Edits to a nanobody designed against a bacterial SAM-dependent methyltransferase

Target, a bacterial SAM-dependent methyltransferase or one domain of it: MTRKPVSAGKSSFDLIDFTVFVNALDLSGPIVLLDMACGAGSYAIEIARQLRESGRVVALDLWEAGIDKLRLRAGSLGLDNIEAAVCDVSRKMPLDDGSVDICLMATVLHDLVEDGTDRETLEEMVRVLKPAGRLAVVEFKKMPGPPGPPEKVRLSAEELNGLLEPFGFVSRNTVALGTATYLSIFQRGQGQQPHLRP

Starting nanobody, numbered sequentially along the chain: QVQLVESGGGSAQPGGSLRLSCAVSGSTRNINFAGWFRQAPGKQRELVARIGRFLLQGNYADSVKGRFTISRDNGWNTVYLQSNSLKPEDSAVYYCNVIMRDSGEYGRYDYWGQGTQVTVSS

All structures and binding effects described here are computed predictions, not measurements.

(1) Against the starting design, the first incumbent, the Leu55 to Ile mutant roughly ties on predicted affinity. In the binder's CDR2, both residues touch target Val58, Glu83, Ala84 and Ala85 and make a backbone hydrogen bond to Glu83, while Ile trades target Leu95 for Pro94. Similarly sized aliphatic side chains appear interchangeable here. Leu55 stays.

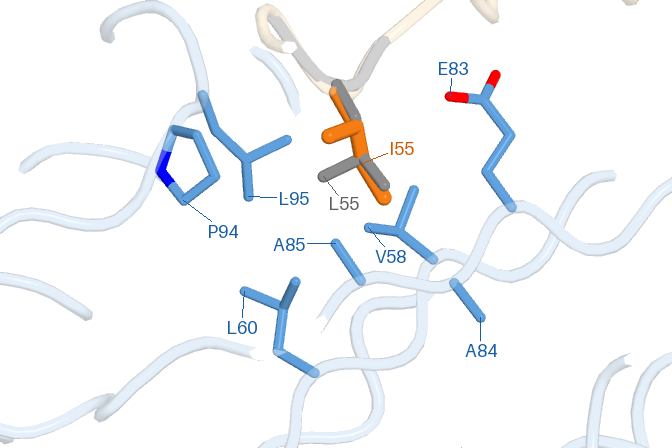
Leu55 to Ile, with the old side chain gray, the new one orange and target residues, including Val58, Glu83 and Pro94, blue. Throughout, dashed lines are the polar contacts of just the one model drawn; the text follows the consensus of the predictions, so the two can differ.

(2) Leu55 to Tyr seems to diminish predicted affinity sharply. Leu lies against target Val58 and the strand from Glu83 to Ala85, whereas the mutant cannot be placed reliably. The longer, hydroxyl-bearing ring is probably too large for this spot.

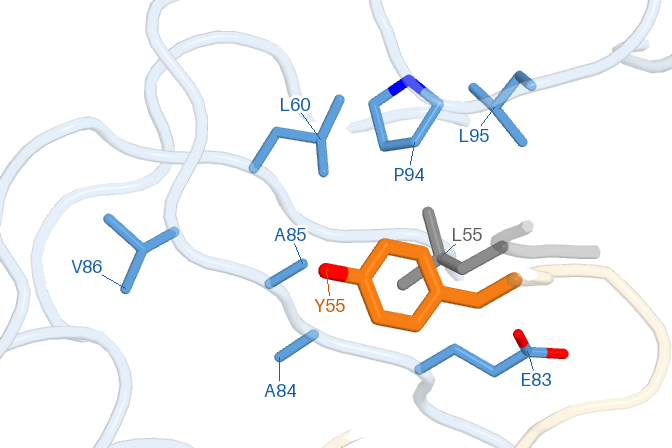
Leu55 to Tyr, laid onto the incumbent's pose, near target Leu60, Ala85 and Leu95.

(3) Arg53 to Gly leaves the binder's modelled hold far looser than the incumbent's. This CDR2 arginine makes a backbone hydrogen bond to target Glu83, and no dependable complex emerges for the mutant. Glycine could form the same bond, so its flexibility may instead unsettle the loop.

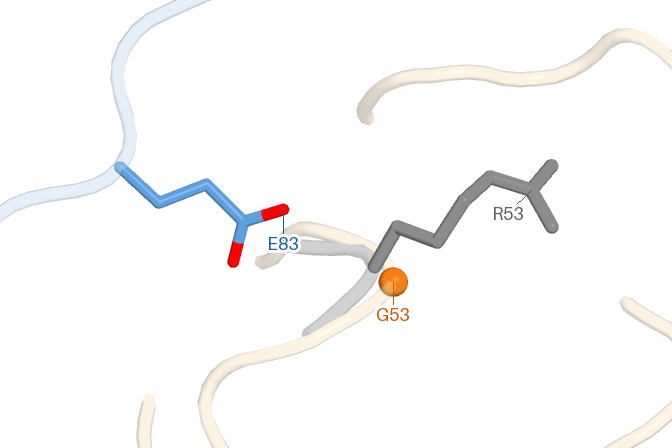
Arg53 to Gly, beside target Glu83.

(4) With Ile99 to Val, the binder's grip is expected to stay about the same. Either CDR3 residue only grazes target Asp80, so removing one carbon presumably costs little. Ile99 is retained.

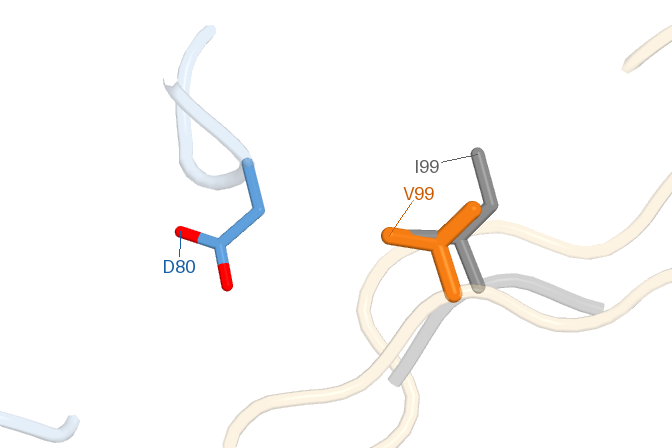
Ile99 to Val, beside target Asp80.

(5) Against the incumbent, the Leu56 to Glu mutant loses heavily on predicted affinity. This CDR2 leucine forms a main-chain hydrogen bond with target Pro94 and rests against Pro94, Leu95 and Asp96. The mutant's placement is uncertain, but a carboxylate would plausibly sacrifice nonpolar packing and repel Asp96.

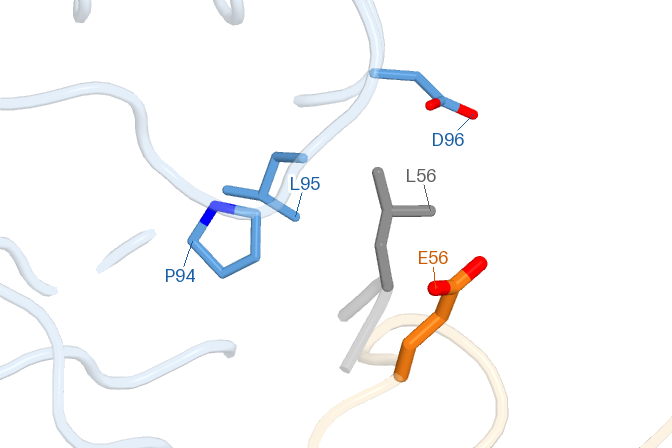
Leu56 to Glu, with target Pro94, Leu95 and Asp96.

(6) Phe54 to Trp appears to reduce computed affinity greatly. From CDR2, Phe contacts target Val32, Arg56, Val58 and Glu83, with a backbone hydrogen bond to the last. Trp yields no trustworthy arrangement, suggesting that its double ring does not fit against these strands.

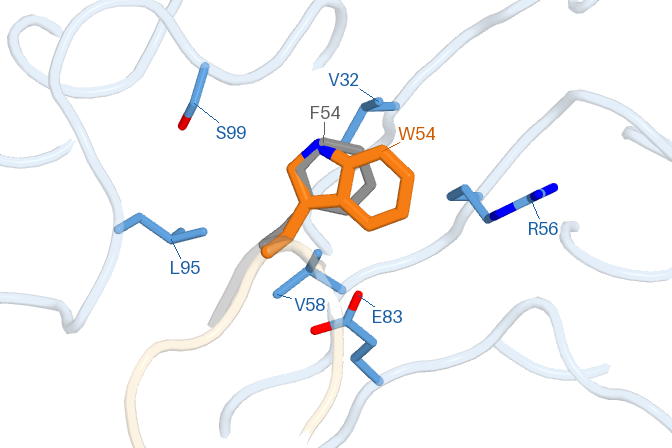
Phe54 to Trp, among target Val32, Arg56, Val58 and Glu83.

(7) Gly52 to Leu leaves the predicted hold much looser than the incumbent's. This CDR2 glycine only brushes target Glu83, and the mutant finds no convincing position on the target. A bulky, projecting side chain may crowd the loop or its approach to the strand.

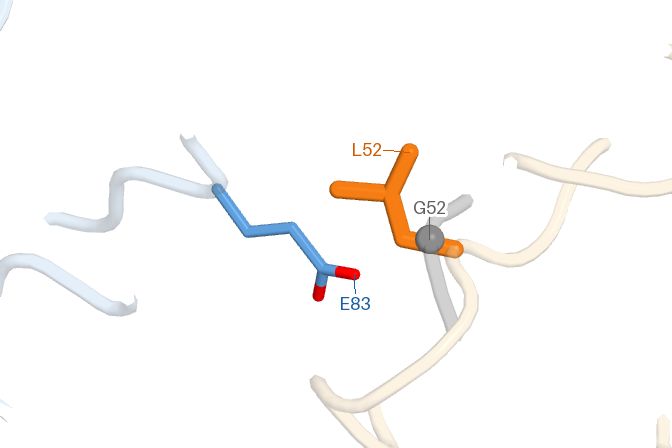
Gly52 to Leu, beside target Glu83.

(8) With Phe54 to Leu, the binder's hold is predicted to tighten. Leu keeps the contacts with target Val32, Arg56, Val58 and Glu83, including the backbone hydrogen bond. Elsewhere, binder Arg53 settles against target Arg56, and binder Asn32 and Arg101 add contacts with target Asp80, although binder Leu55 leaves target Ala85. The smaller hydrophobic side chain may let the loops seat better. This mutant becomes the incumbent.

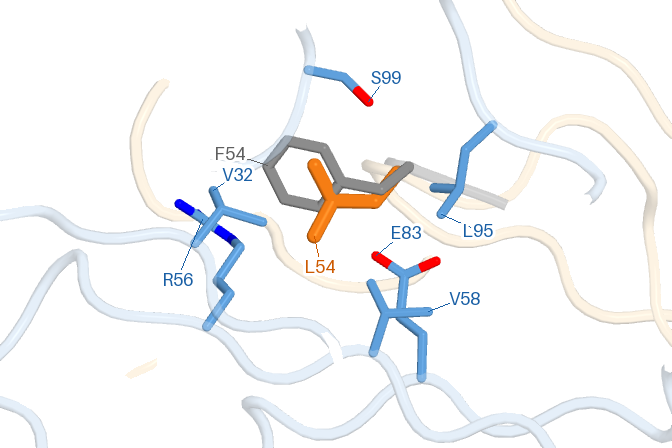
Phe54 to Leu, among target Val32, Arg56, Val58 and Glu83.

(9) Against the new incumbent, the Asn32 to Val mutant loses on predicted affinity. This CDR1 asparagine hydrogen-bonds to target Arg56 and Asp80, whereas Val merely rests against Arg56. Among other shifts, binder Arg101 loses its backbone bond to Asp80, and binder Lys65 gains a salt bridge with target Glu64. Poorer engagement of the Asp80 loop may contribute to the loss.

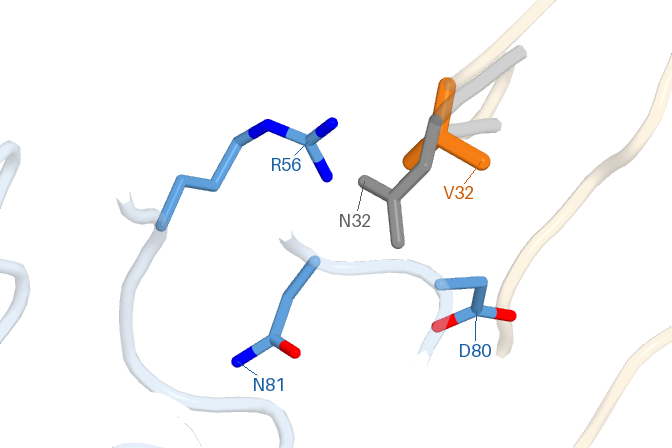
Asn32 to Val, with target Arg56, Asp80 and Asn81.

(10) Gln57 to Ile seems to enhance modelled affinity. Both CDR2 residues lie against target Pro94, whose nonpolar ring probably suits a hydrocarbon better than an amide. The gain comes although binder Asn32 and Arg108 stop packing against target Asp80. Ile57 is carried forward with Leu54.

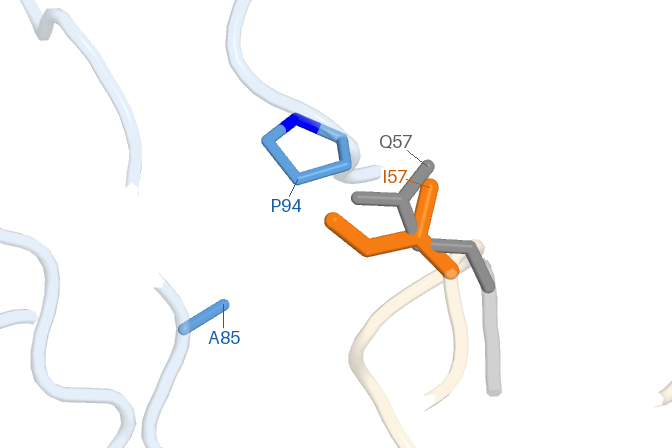
Gln57 to Ile, with target Ala85 and Pro94.

(11) Gly52 to Pro leaves the computed hold tighter than the incumbent's. Pro sits against target Glu83, which Gly only skims. Binder Arg29 and Ile31 gain backbone hydrogen bonds to target Arg56, and framework Arg72 forms a salt bridge with target Asp96. In exchange, binder Phe33 leaves Glu83, and binder Asn32 and Asn59 each lose a hydrogen bond, to target Asp80 and Arg71 respectively. The compact ring may brace CDR2 without the reach of leucine. Pro52 joins the incumbent.

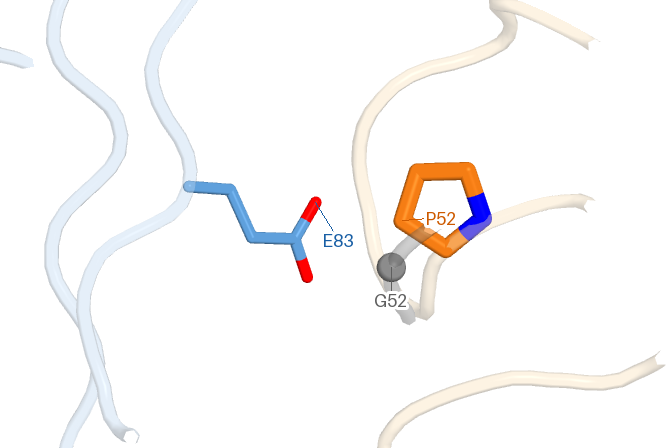
Gly52 to Pro, beside target Glu83.

(12) With Asn32 to Val, now on the incumbent carrying Pro52, Leu54 and Ile57, the hold is again expected to loosen. Hydrogen bonds to target Arg56 and the Asp80 backbone give way to a glancing contact with Arg56, and binder Arg101 loses target Ser54 and Gly55. Valine thus seems ill-suited here in both backgrounds.

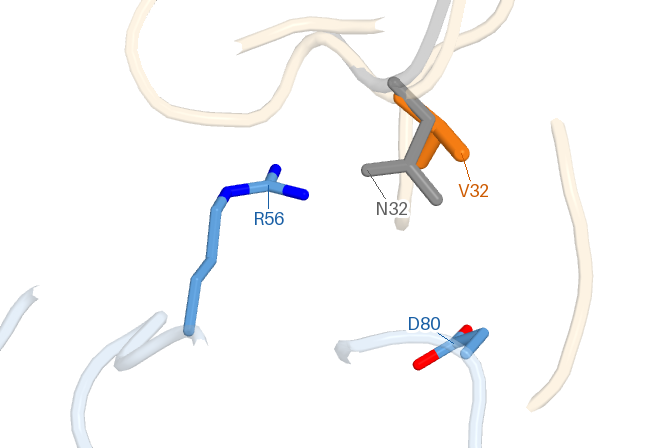
Asn32 to Val, with target Arg56 and Asp80.

(13) Against the incumbent, the Glu105 to Thr mutant loses on computed affinity. Neither CDR3 residue touches the target consistently, so the contacts do not explain the result. Glu105 stays.

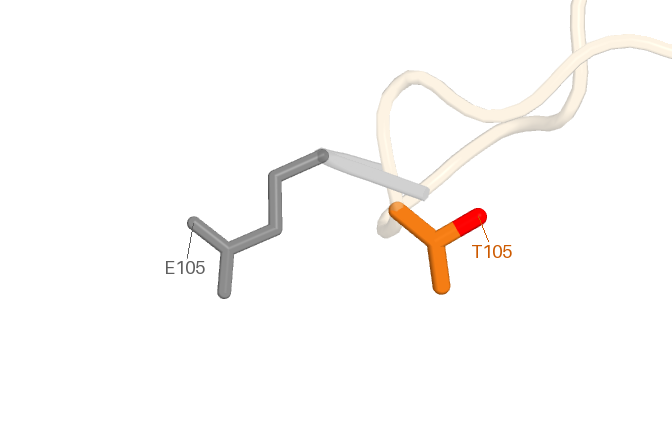
Glu105 to Thr, with the old binder laid onto the new pose and no target residue close enough to draw.

(14) Gly104 to Glu seems to leave predicted affinity essentially intact. This CDR3 position makes no lasting target contact before or after, which may be why added bulk and charge are tolerated. The edit is not kept.

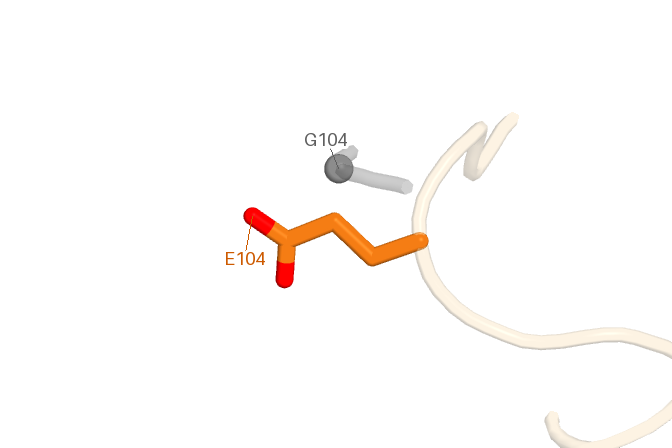
Gly104 to Glu, with no target residue close enough to draw.

(15) Tyr106 to Gly leaves the modelled hold about as it was. Neither residue engages the target steadily, so this CDR3 ring appears dispensable to the interface. The incumbent is unchanged.

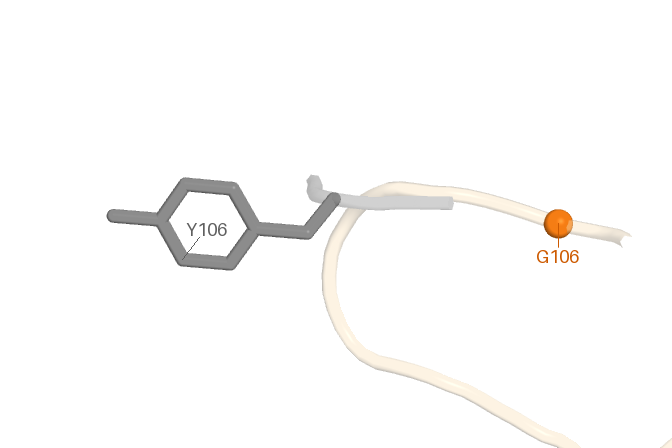
Tyr106 to Gly, with the old binder laid onto the new pose and no target residue within drawing range.

(16) With Asn32 to Leu, the binder's grip is predicted to remain much the same. Leu replaces the hydrogen bonds to target Arg56 and Asp80 with packing against Asp80. Binder Arg101 loses target Ser54 and Gly55 but also escapes the like charge of Arg56. The hydrogen bonds therefore seem replaceable, and valine may fare worse because it branches near the backbone or fails to reach Asp80. Asn32 stays.

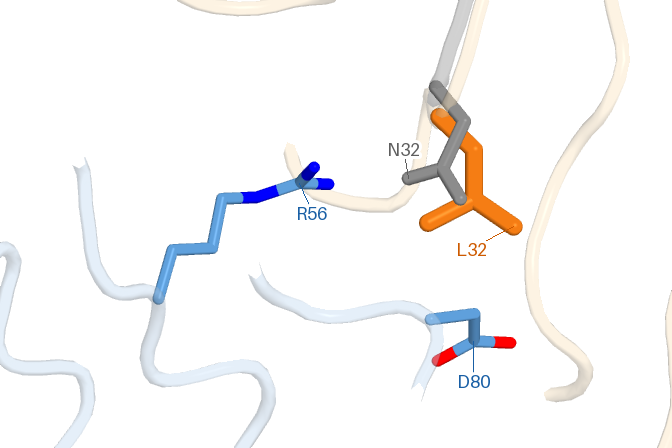
Asn32 to Leu, with target Arg56 and Asp80.

The best design overall combines Gly52 to Pro, Phe54 to Leu and Gln57 to Ile. It is predicted to bind far better than the starting nanobody, and its interface is modelled with confidence.

Final nanobody: QVQLVESGGGSAQPGGSLRLSCAVSGSTRNINFAGWFRQAPGKQRELVARIPRLLLIGNYADSVKGRFTISRDNGWNTVYLQSNSLKPEDSAVYYCNVIMRDSGEYGRYDYWGQGTQVTVSS

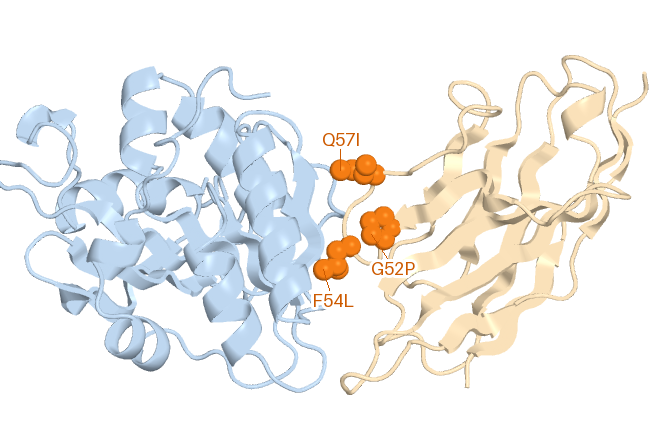
The final complex, with the target pale blue, the binder pale orange and side chains that differ from the start as orange spheres.

For this target, the predictions favor a binder whose CDR2 carries the interface, with backbone hydrogen bonds from positions 53 to 55 to target Glu83 and from position 56 to target Pro94. Medium-sized aliphatic side chains suit this surface: Leu54 against target Val32 and Val58, Leu or Ile at 55 along the Glu83 strand, and Leu56 and Ile57 against the Pro94 loop. Binder Pro52 and Arg53 are favored just before them, possibly for loop shape. Alongside, binder position 32 does best with Asn or Leu, both of which reach target Asp80, while binder Arg101 and Arg72 form modelled salt bridges with target Asp80 and Asp96, though no edit tests either arginine.

The predictions argue most strongly against added bulk in the binder's CDR2 (Leu at 52, Trp at 54, Tyr at 55), Gly at 53 and Glu at 56. Val at 32 and Thr at 105 are also disfavored, the latter for no reason evident in the contacts.